The target is a cysteine proteinase inhibitor from Mesangiospermae.

Target sequence: MATLAGGIYDSASQNSSKVEELARFAIDEHNKKANATLELVGVVKVKEQVVAGQMYYLTLEAKESNGEKKLYEAKIWVKPWMDFKELQEFKELDDSLAA

Starting minibinder sequence: QKLKDLYSDEERYRLGERLLQLLYKNKKDEKEFNEVIKNIKGRDDKKAIRKIKKAADRHLKKFNKYGDKYGPDSKEVKKAYSEYGDEVLDIIDQ

A model of the two together, with the target as the first chain:
Amino acid sequence: MATLAGGIYDSASQNSSKVEELARFAIDEHNKKANATLELVGVVKVKEQVVAGQMYYLTLEAKESNGEKKLYEAKIWVKPWMDFKELQEFKELDDSLAA
Amino acid sequence: QKLKDLYSDEERYRLGERLLQLLYKNKKDEKEFNEVIKNIKGRDDKKAIRKIKKAADRHLKKFNKYGDKYGPDSKEVKKAYSEYGDEVLDIIDQ
Repeated sequence: MATLAGGIYDSASQNSSKVEELARFAIDEHNKKANATLELVGVVKVKEQVVAGQMYYLTLEAKESNGEKKLYEAKIWVKPWMDFKELQEFKELDDSLAA
Repeated sequence: QKLKDLYSDEERYRLGERLLQLLYKNKKDEKEFNEVIKNIKGRDDKKAIRKIKKAADRHLKKFNKYGDKYGPDSKEVKKAYSEYGDEVLDIIDQ
């Protein structure tokens, strides 16, 4: 990240306690808003972007109530200098791999 | 000629961006923040470093306001990073 200029980049830590906290936040917020019952399985990928704070793009695996596991992308705005986080987008991904 | 005039618009933006991340996102290494300033100035200037950190606090209020008003990835937010970079270089040039 030595010369990053606001672009989206891969995070080095996919399973940090901060990343897991954000993943649970995204699932909980989505479940509330969509009246859903997704259960977090794990974090597959983390990307970050410098904004007014930090934008996190998490690729999550979550289990539906029928047991089926699917991939989702959650976009979360965080202001690290205060206790603020906000789910900006939560969407199901198709199974195609994006490189 | 002012020090900031030796930097492109993008370089001033990246300087502001990097310094605020070192100060508020990572929080673990004030040493790296100080080294960035020292490398630009050419020597250790603790007074300048203190002023630059104080300026960061003022700019965070702008980031909050502009992020809420225009969106976190807005042109206004990006310009605010450039403005902090400009102020950093002005302080170093004193």

All structures and changes in binding described here are computed predictions, not measurements.

## Variant 1: positions 13 and 64

The binder takes two substitutions, tyrosine 13 to isoleucine and asparagine 64 to aspartate. Tyr13, on helix 1, rests against target Ala5, while Asn64, on helix 3, hydrogen-bonds to target Lys79 and Trp81.

The pair is predicted to stabilize the complex, and this variant becomes the running best. Ile13 makes no steady contact, but Asp64 stays against target Trp81 and forms a salt bridge with Lys79. That charge pairing probably outweighs the lost packing.

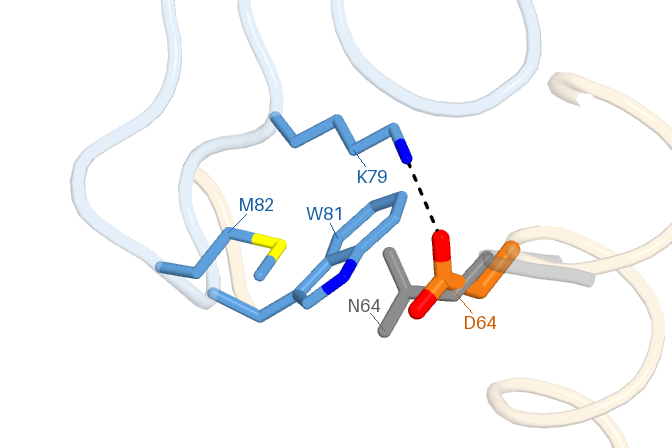
Asparagine 64 to aspartate, with the old side chain in gray, the new one in orange, and target Lys79, Trp81 and Met82 in blue. Each close-up shows one of several predicted models, with close polar atoms joined by dashes; the text follows the consensus of the predictions, so the two can differ.

## Variant 2: positions 17 and 81

Next come glutamate 17 to serine and tyrosine 81 to valine. Glu17, on helix 1, touches target Val50. Tyr81, on helix 4, lies against target Val50 and Val51 and hydrogen-bonds to the Val51 backbone.

This variant is expected to be a far weaker binder than the running best. It cannot be placed reliably on the target, perhaps because both shorter side chains fall short of the valines.

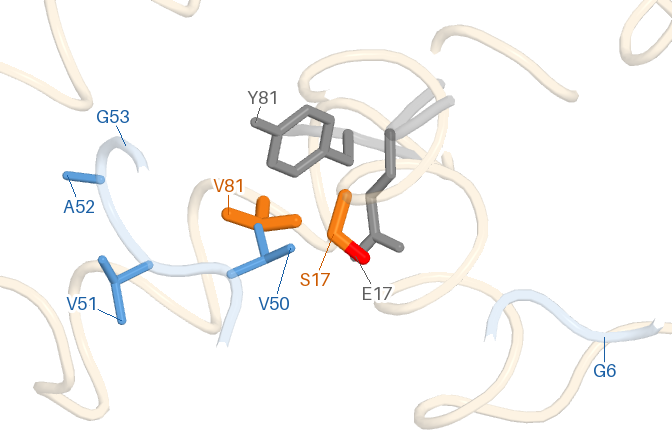
Glutamate 17 to serine and tyrosine 81 to valine, with target Gly6, Val50 and Val51.

## Variant 3: positions 17 and 81 again

The same two neighbors of target Val50 change differently: glutamate 17 to aspartate and tyrosine 81 to aspartate.

The modelled interaction gets much weaker, and no dependable binding geometry emerges. A carboxylate is costly to remove from water, so it is probably a poor replacement for a ring lying on valines.

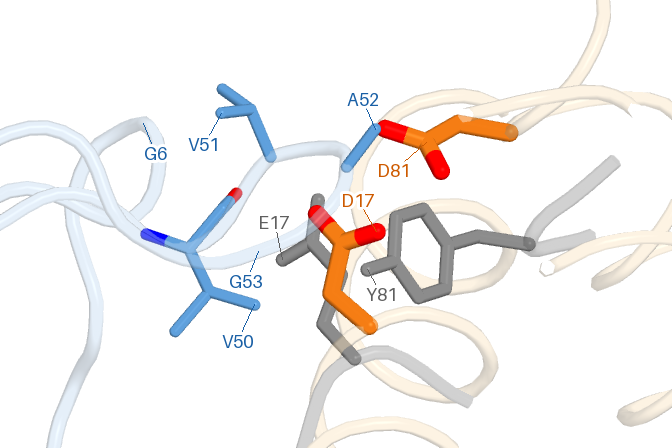
Tyrosine 81 and glutamate 17 each changed to aspartate, near target Gly6, Val50 and Val51.

## Variant 4: positions 64 and 73

This variant changes aspartate 64 to alanine and aspartate 73 to asparagine. Asp64 pairs with target Lys79, while Asp73, in a binder loop, hydrogen-bonds to target Gln49 and touches Val51.

Together they are predicted to impair binding. The new residues still touch target Trp81 and Val51, respectively, but the salt bridge and hydrogen bond are gone. Either loss could be responsible.

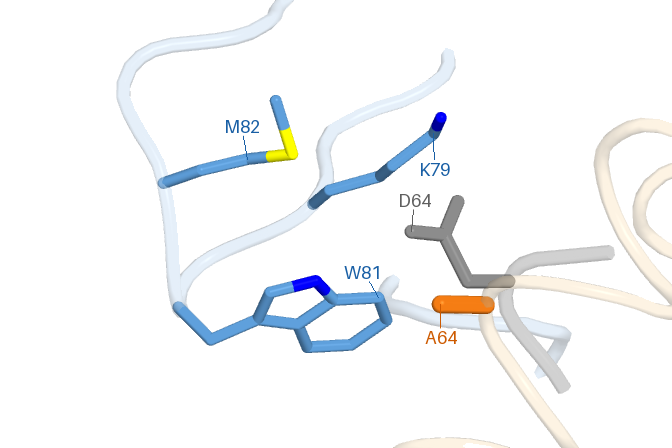
Aspartate 64 to alanine, beside target Lys79, Trp81 and Met82.

## Variant 5: positions 14 and 39

Arginine 14 to lysine alters a helix 1 residue that leans on target Ala5. Asparagine 39 to arginine alters one on helix 2 with no lasting target contact.

Predicted binding is essentially unchanged, and neither substitution is kept. Neither new side chain engages the target steadily, which suggests that the Arg14 contact contributes little.

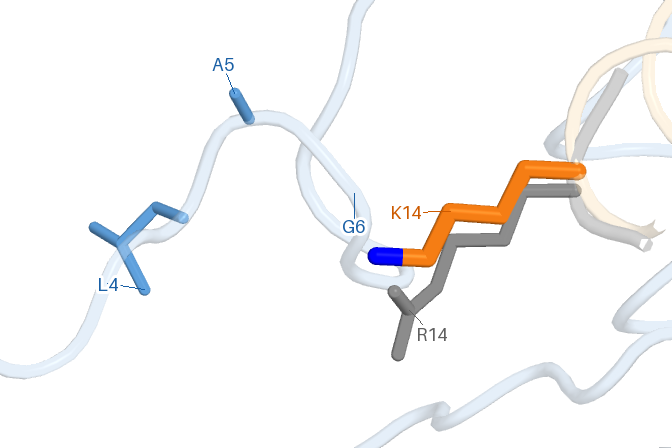
Arginine 14 to lysine, with target Leu4, Ala5 and Gly6.

## Variant 6: positions 17 and 63

The substitutions are glutamate 17 to methionine and phenylalanine 63 to methionine. Glu17 touches target Val50, and Phe63, on helix 3, only grazes target Ala52.

The variant is predicted to bind more tightly and becomes the running best. Met17 spans target Ala5, Gly6 and Val50, Met63 settles against Ala52, and binder Ile13 now reaches Ala5. Flexible, nonpolar methionine plausibly molds to these small residues, though the effects of the two substitutions cannot be separated.

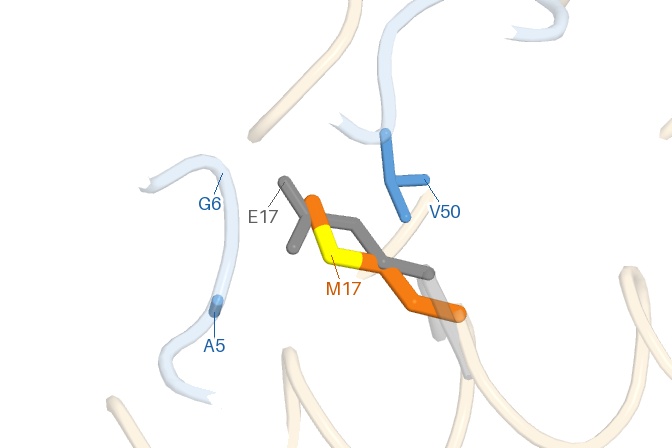
Glutamate 17 to methionine, with target Ala5, Gly6 and Val50.

## Variant 7: positions 60 and 81

Leucine 60 to tyrosine is combined with tyrosine 81 to threonine. Leu60, on helix 3, contacts the target's Trp81, while the binder's Tyr81 covers target Val50 and Val51.

The combination is predicted to destabilize the complex severely, and its contacts are uncertain. Threonine keeps a hydroxyl but probably cannot carry it as far as the target backbone, and Tyr60 may crowd the tryptophan.

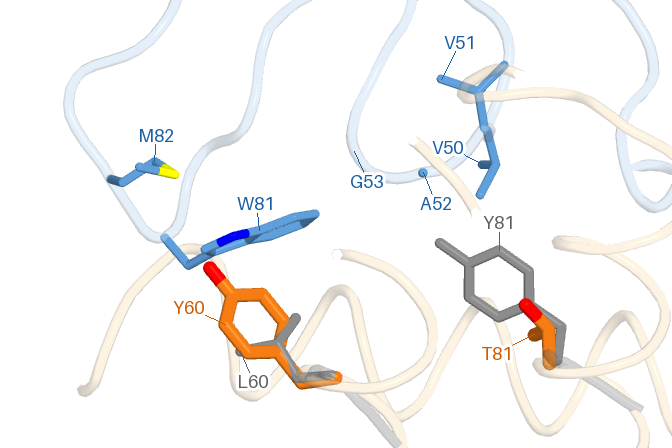
Tyrosine 81 to threonine and leucine 60 to tyrosine, overlaid on the earlier design's pose, with target Val50, Val51 and Trp81.

## Variant 8: positions 10 and 81

Here the changes are glutamate 10 to alanine, on helix 1, and tyrosine 81 to phenylalanine. Both original residues hydrogen-bond to the target backbone, Glu10 at Ala5 and Tyr81 at Val51.

The result is expected to be a weaker binder. Ala10 and Phe81 still touch those target residues, but neither side chain can hydrogen-bond, a likely cause of the decline. Binder Lys25 also loses its salt bridge to target Glu48.

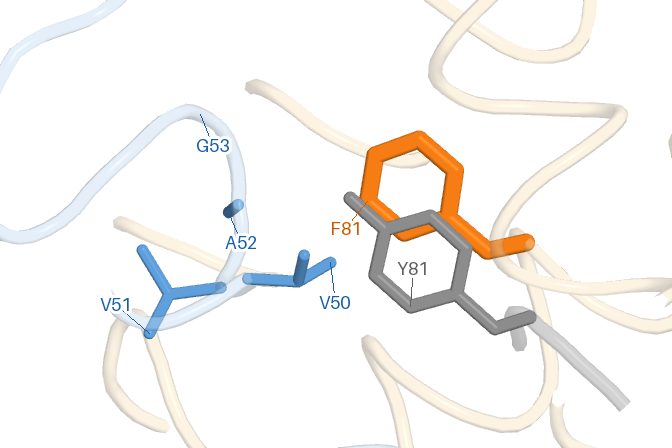
Tyrosine 81 to phenylalanine, beside target Val50 through Gly53.

## Variant 9: positions 24 and 63

Tyrosine 24 to glycine removes a helix 1 ring that brushes target Pro80 and Trp81. Methionine 63 to valine shortens the side chain lying on target Ala52.

Binding is predicted to be greatly impaired. Gly24 has no steady contact and Val63 still meets Ala52, but binder Ile13 and Met17 lose target Ala5, and Lys25 loses target Glu48. Glycine favors helices poorly, so it may unsettle helix 1, although valine could also contribute.

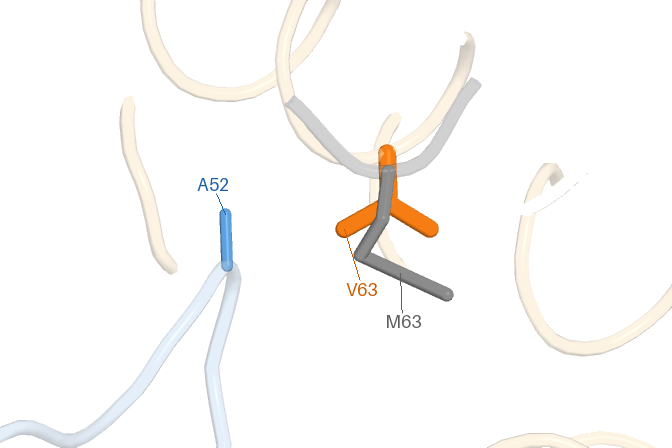
Methionine 63 to valine, next to target Ala52.

## Variant 10: positions 10 and 73

This variant carries glutamate 10 to leucine and aspartate 73 to proline. Glu10 hydrogen-bonds to the backbone of target Ala5, and Asp73 sits at the fringe of target Gln49 and Val51.

It is predicted to bind far more weakly, with no trustworthy placement on the target. Leucine cannot supply the hydrogen bond, and proline's restricted backbone may distort the binder loop.

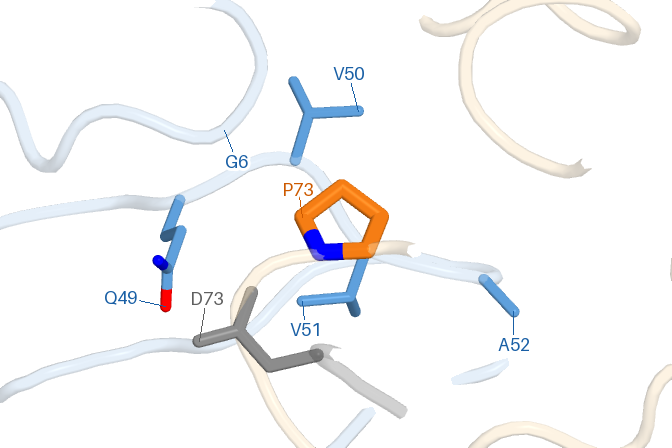
Aspartate 73 to proline, with target Gln49, Val50 and Val51.

## Variant 11: positions 13 and 81

Isoleucine 13 to arginine accompanies tyrosine 81 to tryptophan. Ile13 rests on target Ala5, and Tyr81 on target Val50 and Val51.

The modelled interaction gets weaker. Arg13 finds no steady partner, and binder Met17 slips off target Ala5 and Gly6. The new tryptophan keeps the Val50 contact and the backbone hydrogen bond but no longer packs against Val51, so it seems only a partial stand-in for tyrosine.

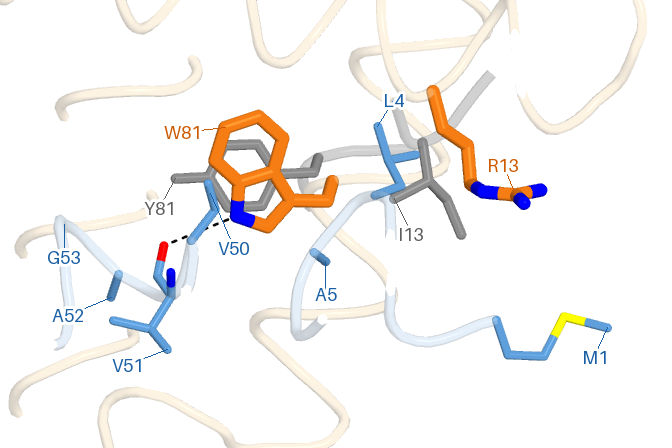
Tyrosine 81 to tryptophan and isoleucine 13 to arginine, with target Ala5, Val50 and Val51.

## Variant 12: positions 68 and 81

The next pair is aspartate 68 to isoleucine and tyrosine 81 to methionine. Asp68, on helix 3, forms a salt bridge with target Lys79, while Tyr81 lies across the two target valines.

A large destabilization of the complex is predicted, leaving the new contacts unresolved. Both replacements are nonpolar, and the probable cost is giving up the charge pair, the ring and its hydrogen bond at once.

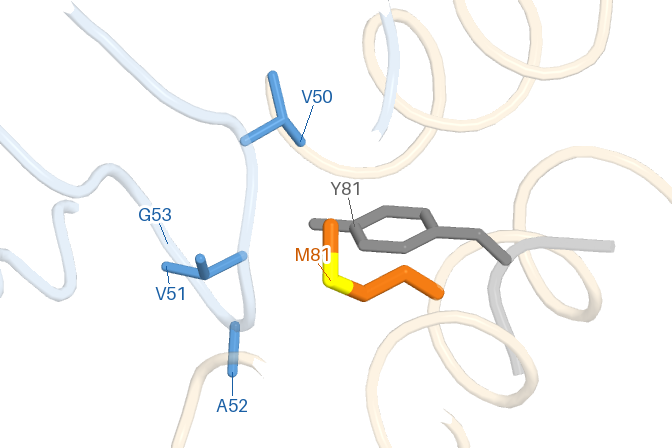
Tyrosine 81 to methionine, near target Val50 through Gly53.

## Variant 13: positions 73 and 81

Aspartate 73 to alanine comes with tyrosine 81 to isoleucine. Asp73 skims target Gln49 and Val51, whereas Tyr81 sits firmly against Val50 and Val51.

These substitutions are predicted to impair binding sharply. Ala73 only grazes target Val51, and Ile81 scarcely reaches either valine. Hydrophobic character alone appears insufficient at binder position 81 without the reach of a ring.

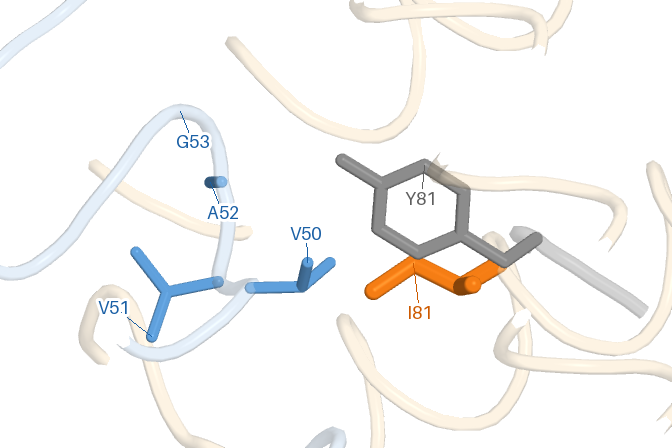
Tyrosine 81 to isoleucine, with target Val50 through Gly53.

## Variant 14: positions 18 and 63

The substitutions are arginine 18 to methionine and methionine 63 to isoleucine. Arg18, on helix 1, has no steady target contact, and Met63 lies on target Ala52.

This variant is expected to be a stronger binder and becomes the running best. Met18 also stays clear of the target, Ile63 keeps the Ala52 contact, and binder Asp64 gains a hydrogen bond to target Trp81. The less flexible isoleucine may help seat its neighbor, but the contacts do not show which substitution matters.

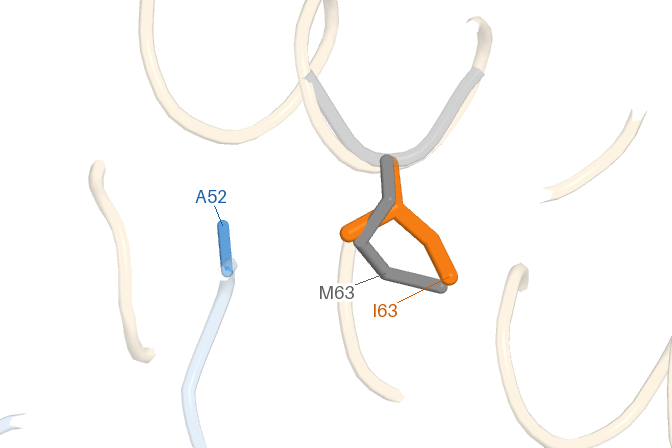
Methionine 63 to isoleucine, next to target Ala52.

## Variant 15: positions 17 and 72

Methionine 17 to leucine is paired with proline 72 to serine. Met17 spans target Ala5, Gly6 and Val50. Pro72, in a binder loop, nestles among target Val51, Met55 and Trp77, and its backbone hydrogen-bonds to that of Ala52.

The modelled interaction becomes far weaker, with no reliable arrangement of the two chains. Small, polar serine probably replaces neither proline's packing nor its stiffening of the loop, and leucine may add to the loss.

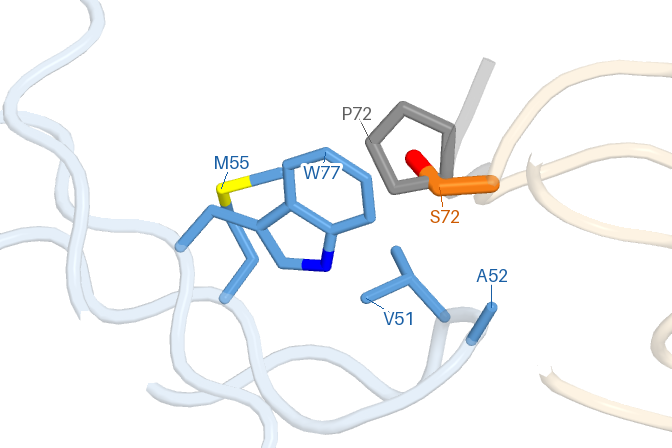
Proline 72 to serine, among target Val51, Ala52, Met55 and Trp77.

## Variant 16: positions 10 and 17

Methionine 17 to leucine now comes with glutamate 10 to lysine. Both original residues contact target Ala5, and Met17 also reaches Gly6 and Val50.

The variant is predicted to bind much more weakly. Lys10 makes no lasting contact, and Leu17 retains only Val50. The likely problem is a loosened hold on the target's N-terminal segment, which the shorter, branched leucine does not reach.

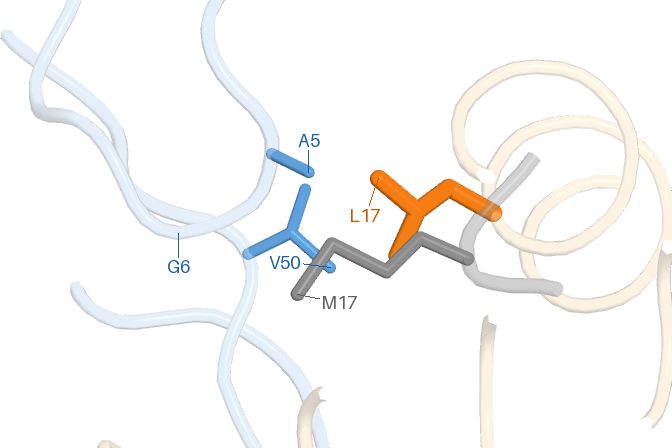
Methionine 17 to leucine, with target Ala5, Gly6 and Val50.

## Variant 17: positions 17 and 72 again

The changes are methionine 17 to tyrosine and proline 72 to valine. Met17 lies along target Ala5, Gly6 and Val50, and Pro72 against target Val51, Met55 and Trp77.

They are predicted to destabilize the complex greatly, and the binder's position is left uncertain. Tyrosine may be too bulky for its site, while valine, though nonpolar, lacks the ring that constrains the loop.

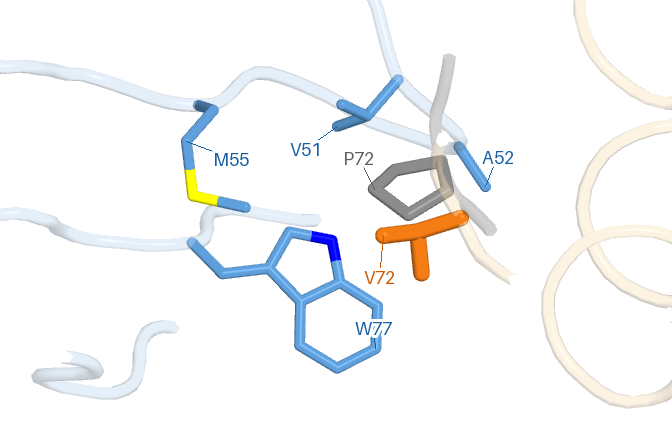
Proline 72 to valine, with target Val51, Ala52, Met55 and Trp77.

## Variant 18: positions 21 and 81

Glutamine 21 to glutamate joins tyrosine 81 to isoleucine. Gln21, on helix 1, touches target Val50 and hydrogen-bonds to Gln54, while Tyr81 covers target Val50 and Val51.

A far weaker binder is expected. Ile81 hardly meets the valines, Glu21 turns to target Lys18 and Pro80, and binder Lys25 loses target Glu48 and Gln54. This suggests a shifted interface, for which the new salt bridge to Lys18 does not compensate.

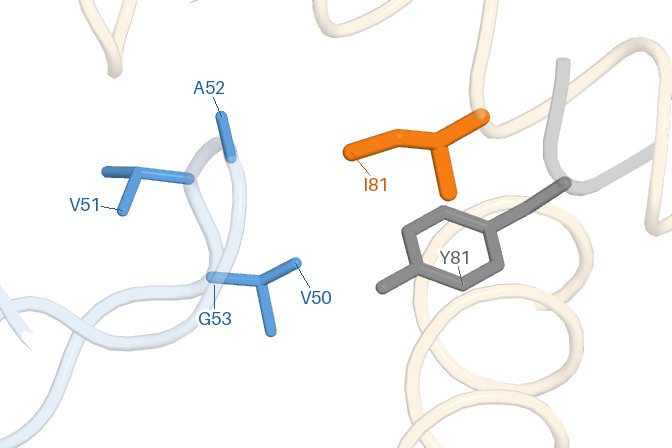
Tyrosine 81 to isoleucine, beside target Val50, Val51, Ala52 and Gly53.

## The overall best

Variant 14 is the best design and is predicted to bind far more tightly than the start. It carries Ile13 and Asp64 from variant 1, Met17 from variant 6, and its own Met18 and Ile63.

Final sequence: QKLKDLYSDEERIRLGMMLLQLLYKNKKDEKEFNEVIKNIKGRDDKKAIRKIKKAADRHLKKIDKYGDKYGPDSKEVKKAYSEYGDEVLDIIDQ

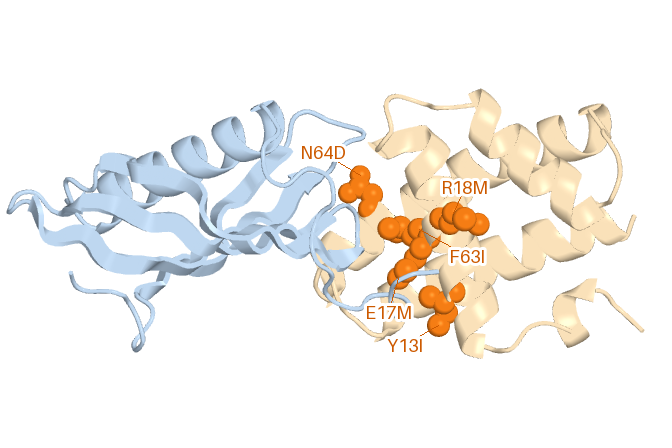
The final complex, with the target in pale blue, the binder in pale orange, and side chains that differ from the start as orange spheres.

## What this target wants

The predictions favor close nonpolar packing around target Val50, Val51 and Ala52. On the binder, that means tyrosine at 81 for both its ring and its hydrogen bond, proline at 72, and isoleucine at 63, supported by Val77. Long, flexible methionine at 17 extends the packing to target Ala5 and Gly6, helped by binder Glu10 and Ile13.

Around this center, the models favor matched polar partners: binder Asp64 and Asp68 for target Lys79, binder Lys25 for target Glu48, and neutral binder Gln21 for target Gln54. Binder Leu60 and Asp64 also lie against target Trp81.

Because the substitutions come in pairs, lessons about single positions remain inferences. The most consistent is to keep binder Tyr81: every variant replacing it is predicted to bind more weakly, and far more so without an aromatic ring. The predictions also argue against replacing binder Pro72 or Glu10, exchanging Met17 for leucine or tyrosine, removing the acidic partners of target Lys79, and placing glycine at position 24 of helix 1.